# Mutating a nanobody against a hemerythrin-like domain-containing protein

The target was a hemerythrin-like domain-containing protein from a Gammaproteobacteria bacterium.

Target sequence: MPSLPFWTPRLSVGNALLDAQHITLLELSREMLRILADRPRNNEAIYVLLRDIAECYESHGELEEQVLALDGSAALYEHRRRAELIRTELREQLASAKENTTDRTALAAAVGAWIDHHIGELRSPLAGS

Starting nanobody, numbered sequentially rather than by an antibody scheme: QVQLVESGGGLVQAGGSLRLSCAASGFTGRVFQEAWYRQAPGKEREWVAAIILGGRITKYADSVKGRFTISRDNAKNTVYLQMNSLKPEDTAVYYCYVWSRNNYWGQGTQVTVSA

This is the structural model for those sequences.
Amino acid sequence: MPSLPFWTPRLSVGNALLDAQHITLLELSREMLRILADRPRNNEAIYVLLRDIAECYESHGELEEQVLALDGSAALYEHRRRAELIRTELREQLASAKENTTDRTALAAAVGAWIDHHIGELRSPLAGS
Amino acid sequence: QVQLVESGGGLVQAGGSLRLSCAASGFTGRVFQEAWYRQAPGKEREWVAAIILGGRITKYADSVKGRFTISRDNAKNTVYLQMNSLKPEDTAVYYCYVWSRNNYWGQGTQVTVSA
């Protein structure tokens, strides 16, 4: 199971709204890892939570794109690329979860990777990072 | 249409308590986060506390951890912020926030903590 960071001010991107959404994404991801480790297995809970995570990433990504585009950030191109990779993986995992064919180890690894690439690497130009 | 109405603000001495309420109506979609933000004069609006997964997960800013409690009443569709051990630094306009596909804000309620 991947290890997810706890929120600290060091993870801030300098935008309080984006930061709060990052906190929600992080905590939803932590809950997914908890559910994936649960016994007995709860395929419905996996699907419902994964759907919420996917909707969150979509809504959050739209806001991030608006913030980055207004500042003319050089990071916008890379943000779009990373967001599309996450979105593509989410669609695949959602399809598996809907069909009750989830690979729990692969989903756990993907959840960790989404957080690392999105929260650990993304810096808003507003934060000066 | 979505409405968020805050109440419960006021003037209180340091060390005192207040309970803020946010009555929500008009939501038809999934709610990802219910939260309180605050904005002191001359400062940026900052996150204070949040409810995630309908109350199963709560999170707090370090500056209020242990003093503030966020909760909700599902029957009344209302979110609360219990604020104890208030400090002058807590003086701000407090805003209810909901993330549900879009970002929704209440109009705010003033909290003033006198020394």

Every structure and binding outcome here came from computation, and none was measured.

## Step 1: Ile52→Phe

The predicted verdict on Ile52→Phe, in the binder's CDR2, was that binding worsened. Isoleucine had rested against Thr24, Glu27 and Leu28 on a target helix. Phenylalanine kept the first two but lost Leu28, and the backbone of binder Arg101 lost its hydrogen bond to target Ser59. A broad, rigid ring may have fitted less well than an aliphatic chain. The starting sequence remained the working design.

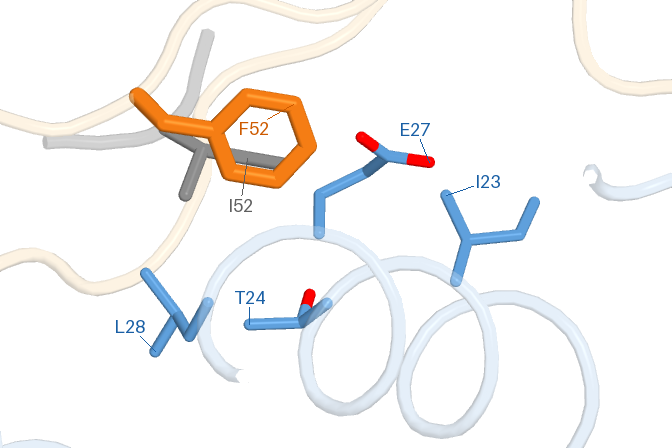
Ile52→Phe, with the old side chain in gray, the new one in orange, and target Ile23, Thr24, Glu27 and Leu28 in blue. Dashes in these pictures mark polar contacts in a single prediction; the discussion ignores those that don't recur across predictions.

## Step 2: Phe32→Thr and Arg56→Ser

Together, Phe32→Thr in CDR1 and Arg56→Ser in CDR2 hurt predicted binding badly. Binder Phe32 had covered target Glu55 and Cys56, while binder Arg56 had formed a salt bridge with target Glu31. The variant could not be placed reliably on the target. Small polar residues probably replaced neither the ring's surface nor the charge, though the two losses could not be weighed separately. Both mutations were dropped.

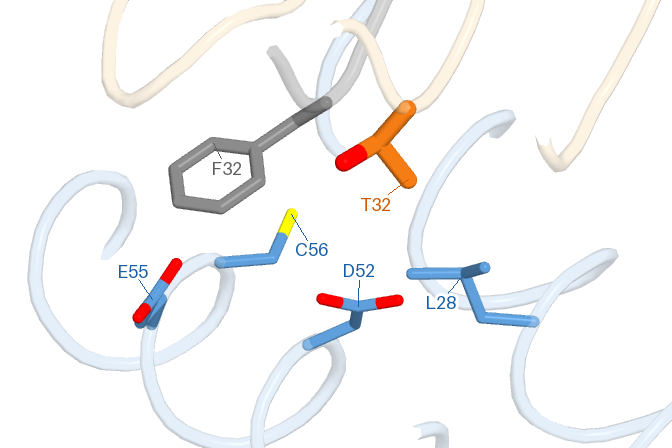
Phe32→Thr beside target Leu28, Asp52, Glu55 and Cys56.

## Step 3: Ile52→Asn

Next came Ile52→Asn, which greatly weakened modelled binding and was discarded. Isoleucine's contacts with target Thr24, Glu27 and Leu28 gave way to a complex with no dependable arrangement. Asparagine is close to isoleucine in size, but its amide is costly to bury without hydrogen-bond partners, so the position seemed to need a nonpolar side chain.

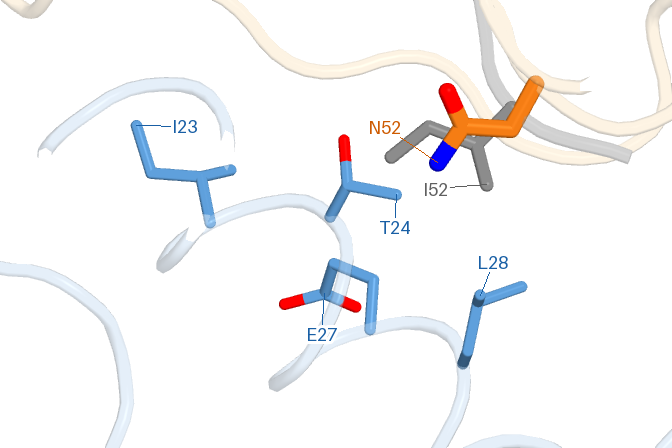
Ile52→Asn, laid onto the earlier design's pose, with target Ile23, Thr24, Glu27 and Leu28.

## Step 4: Gln33→Trp and Trp99→Ser

With Gln33→Trp in CDR1 and Trp99→Ser in CDR3, predicted binding was far weaker than for the working design. Gln33 had hydrogen-bonded to the target at Thr24 and the backbone of Ala20. Trp99 had spanned target Gln21, Thr24, Cys56, Ser59 and His60, with a hydrogen bond to Ser59.

No trustworthy binding geometry emerged for the variant. Serine may have left a hollow, the new tryptophan may have crowded the helix, or both. Neither mutation was kept.

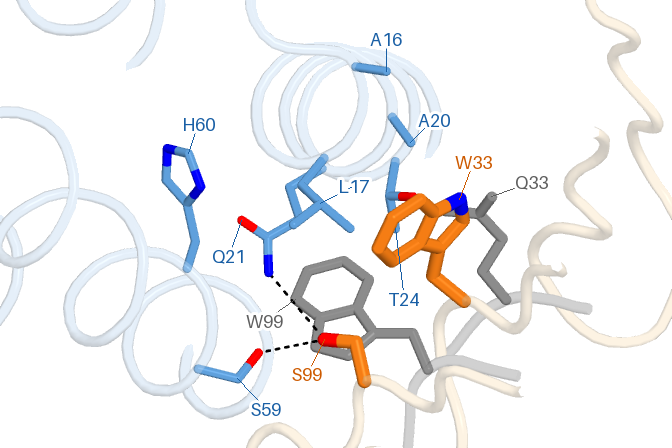
Gln33→Trp and Trp99→Ser near target Ala20, Gln21, Thr24, Ser59 and His60.

## Step 5: Leu53→Gly

Under Leu53→Gly in CDR2, computed binding held about level. Leucine had leaned on target Leu28 and Glu31, whereas glycine only grazed Leu28. Losing the whole side chain at so little cost suggested that these contacts contributed little, since touching the target does not always mean holding it. The working design kept leucine.

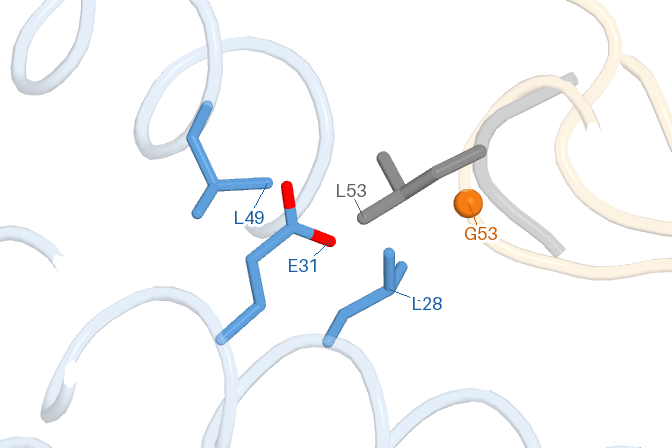
Leu53→Gly with target Leu28, Glu31 and Leu49.

## Step 6: Phe32→Trp

Phe32→Trp gave a binder predicted to be tighter than the working design. Tryptophan preserved phenylalanine's packing against target Glu55 and Cys56 and extended it to Ser59. The larger ring plausibly covered the helix more fully, outweighing a lost contact between binder Asn103 and target Leu17. Trp32 was carried forward.

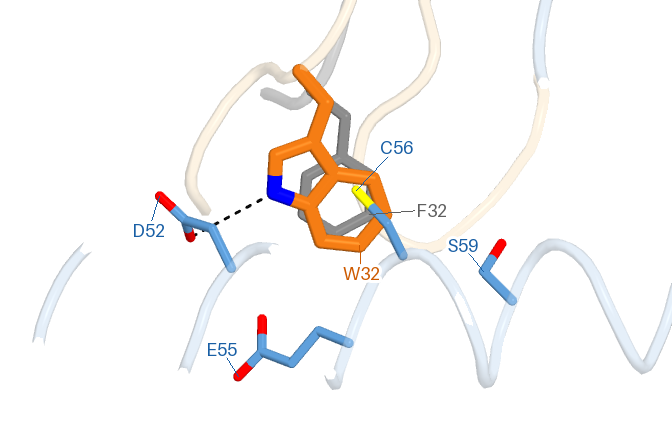
Phe32→Trp alongside target Asp52, Glu55, Cys56 and Ser59.

## Step 7: Arg30→Tyr

For Arg30→Tyr in CDR1, the computed verdict was much worse binding. Arginine had lain against target Asp52 and formed a salt bridge with it. Tyrosine merely brushed target Arg51 and Asp52, and new packing of binder Gln33 on target Ala20 did not compensate. The likely cause was the missing charge pair, which a neutral ring could not supply. Arg30 stayed.

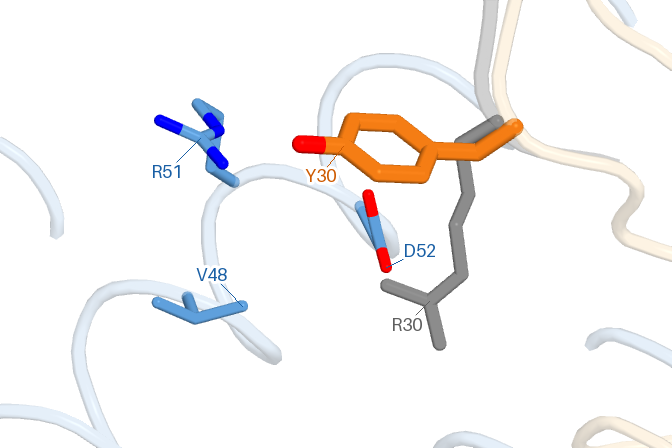
Arg30→Tyr near target Val48, Arg51 and Asp52.

## Step 8: Lys59→His

The Lys59→His mutation in CDR2 helped predicted binding. Lysine had packed against target Glu27 and formed a salt bridge with it. Histidine kept the packing, made a hydrogen bond instead, and also reached target Ile23. Elsewhere, binder Gln33 settled against target Ala20.

A compact polar ring apparently suited this spot, where an acid adjoins a hydrophobic residue, well enough to repay the lost salt bridge. His59 joined Trp32 in the working design.

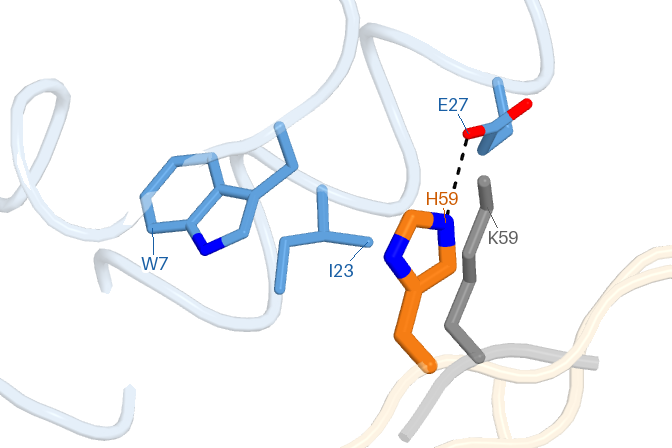
Lys59→His with target Trp7, Ile23 and Glu27.

## Step 9: Arg30→Tyr and Arg101→Ser

This step paired Arg30→Tyr with Arg101→Ser in CDR3, which sharply reduced expected binding. Tyr30 lost the salt bridge to target Asp52 and found no lasting contact. Ser101 retained the backbone hydrogen bond to target Ser59 but gave up the salt bridge that arginine by then made with target Glu55. Binder Tyr37 also lost its packing on target Leu17.

Arg30→Tyr had been very damaging alone, so it could have explained the result without any harm from serine. Both were set aside.

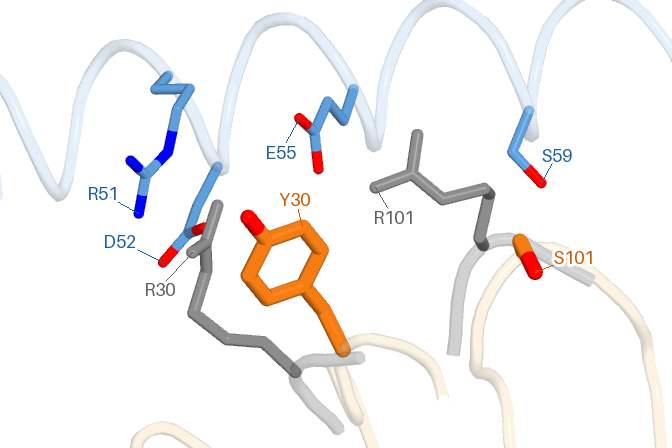
Arg30→Tyr and Arg101→Ser beside target Arg51, Asp52, Glu55 and Ser59.

## Step 10: Gln33→Met and Ile57→Val

With Gln33→Met in CDR1 and Ile57→Val in CDR2, modelled binding was stronger than for the working design. Methionine gave up glutamine's hydrogen bonds to target Thr24 and the Ala20 backbone, but packed against both residues. Valine touched target Glu27 as isoleucine had.

A flexible nonpolar chain may have matched the methyl groups of alanine and threonine better than an amide did. Neither mutation was tested alone, however, so the gain belonged to the pair, and both were carried forward.

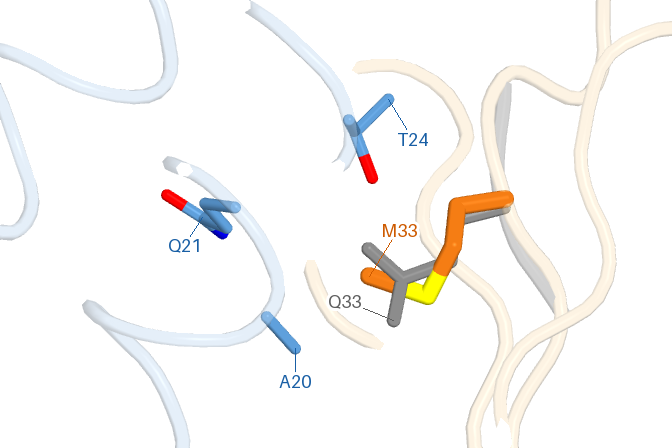
Gln33→Met with target Ala20, Gln21 and Thr24.

## Step 11: Ile52→Lys and Val57→Asn

The consequence of Ile52→Lys with Val57→Asn was a steep fall in predicted binding. In the working design, Ile52 sat against target Ile23, Thr24 and Glu27, and Val57 against Glu27. The variant had no convincing placement on the target. Burying a charge at binder position 52 was a plausible cause despite the nearby acid, but Asn57 could also have contributed. The pair was rejected.

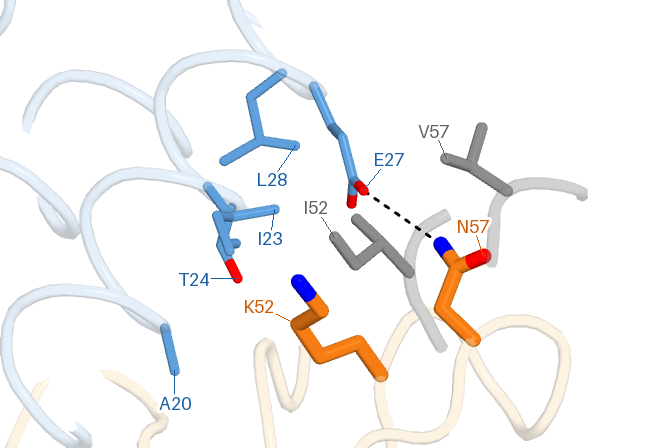
Ile52→Lys and Val57→Asn near target Ile23, Thr24, Glu27 and Leu28.

## Step 12: Arg56→Lys and Arg101→Gly

Arg56→Lys with Arg101→Gly left predicted affinity on par with the working design. Lysine maintained the salt bridge to target Glu31 without arginine's close approach to the like-charged target Arg34. Glycine lost the salt bridge to target Glu55 but kept the backbone hydrogen bond to target Ser59, which needed no side chain. Either both mutations mattered little or their effects cancelled. Neither was adopted.

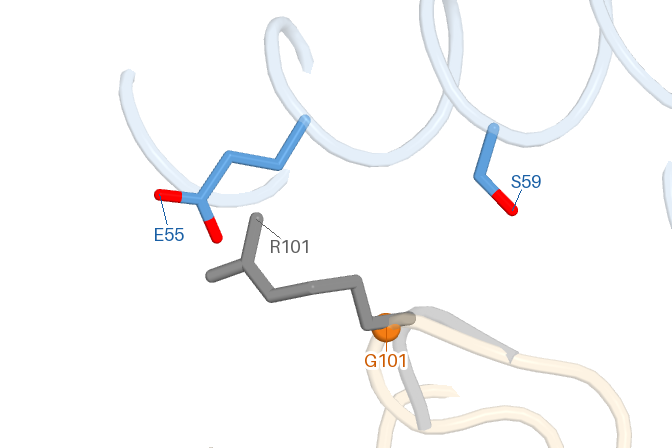
Arg101→Gly beside target Glu55 and Ser59.

## Step 13: Leu53→Tyr and Arg101→Gly

The predicted verdict on Leu53→Tyr with Arg101→Gly was worse binding. Tyrosine kept leucine's contacts with target Leu28 and Glu31 and added Leu49. Glycine again lost the bridge to target Glu55 while retaining its backbone bond.

Gly101 had been tolerated alongside Lys56, which cast some suspicion on tyrosine without isolating it. The contacts did not clearly explain the decline, and both mutations were dropped.

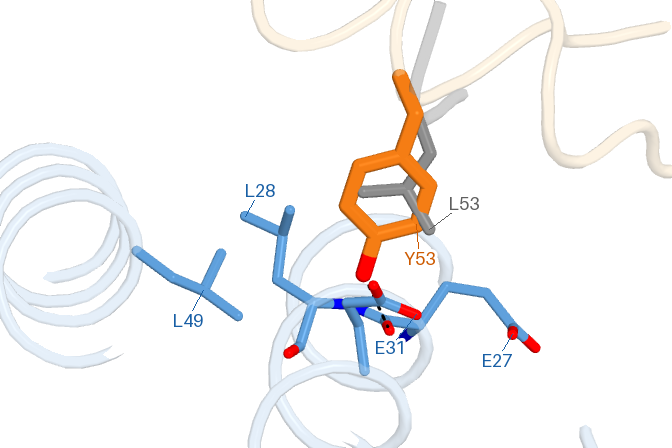
Leu53→Tyr with target Glu27, Leu28, Glu31 and Leu49.

## Step 14: Tyr97→Arg

The Tyr97→Arg mutation in CDR3 was roughly neutral for computed binding. Both side chains lay against target Leu17, but arginine hydrogen-bonded to that residue's backbone, whereas tyrosine had bonded to target Gln21. Binder Trp32 also lost touch with target Ser59. One hydrogen bond may have stood in for the other, with arginine's long chain preserving the packing. Tyr97 was retained.

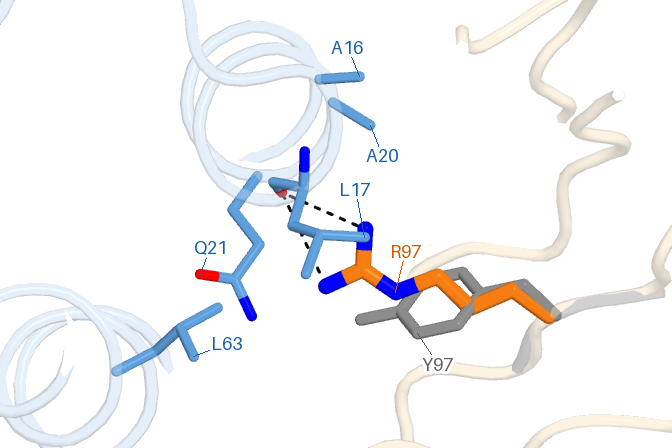
Tyr97→Arg near target Ala16, Leu17, Ala20 and Gln21.

## Step 15: Ile52→Met

Then came Ile52→Met, which left expected binding about where it was. Methionine met target Ile23, Thr24 and Glu27, just as isoleucine did. Set beside the phenylalanine and asparagine results, this suggested that the site accepted nonpolar, non-aromatic chains of about this size, branched or not. Ile52 stayed.

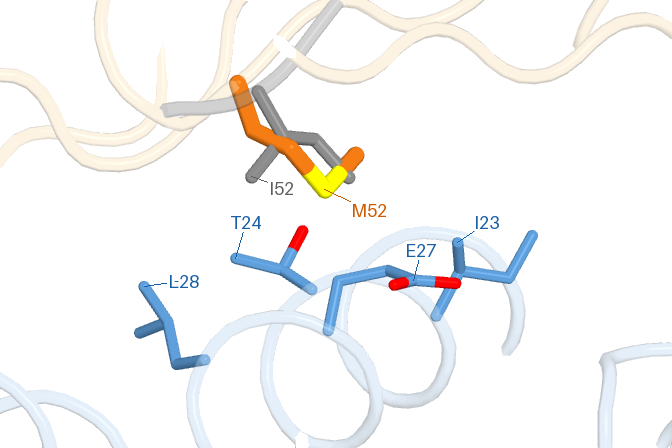
Ile52→Met with target Ile23, Thr24, Glu27 and Leu28.

## The resulting design

The best design was the one reached in step 10, carrying Phe32→Trp, Gln33→Met, Ile57→Val and Lys59→His. It was predicted to bind far better than the starting nanobody, and its interface was modelled with confidence.

Final sequence: QVQLVESGGGLVQAGGSLRLSCAASGFTGRVWMEAWYRQAPGKEREWVAAIILGGRVTHYADSVKGRFTISRDNAKNTVYLQMNSLKPEDTAVYYCYVWSRNNYWGQGTQVTVSA

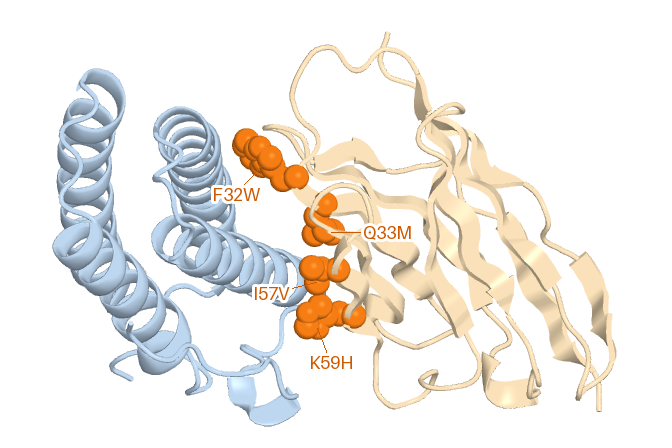
The whole final complex, with the target in pale blue, the binder in pale orange, and side chains that differ from the start as orange spheres.

## What this target wants from a binder

On this largely helical surface, the predictions favored large aromatic rings near target Cys56 and Ser59. Tryptophan outperformed phenylalanine at binder position 32, and binder Trp99 made broad contacts, although its contribution was never isolated. Along target Ala20 to Glu27, they favored medium nonpolar side chains: isoleucine or methionine at binder position 52, and Met33 together with Val57.

Among polar contacts, the predictions favored binder Arg30 opposite target Asp52, and binder His59 against target Ile23 and Glu27. There was more latitude elsewhere in the binder. Position 53 tolerated glycine, position 97 tolerated arginine, and Lys56 was tolerated together with Gly101.

The predictions argued against tyrosine at binder position 30 and against a polar or aromatic residue at position 52. They also disfavored the pairs Thr32 with Ser56, Trp33 with Ser99, and Tyr53 with Gly101, though the blame within each pair remained unresolved.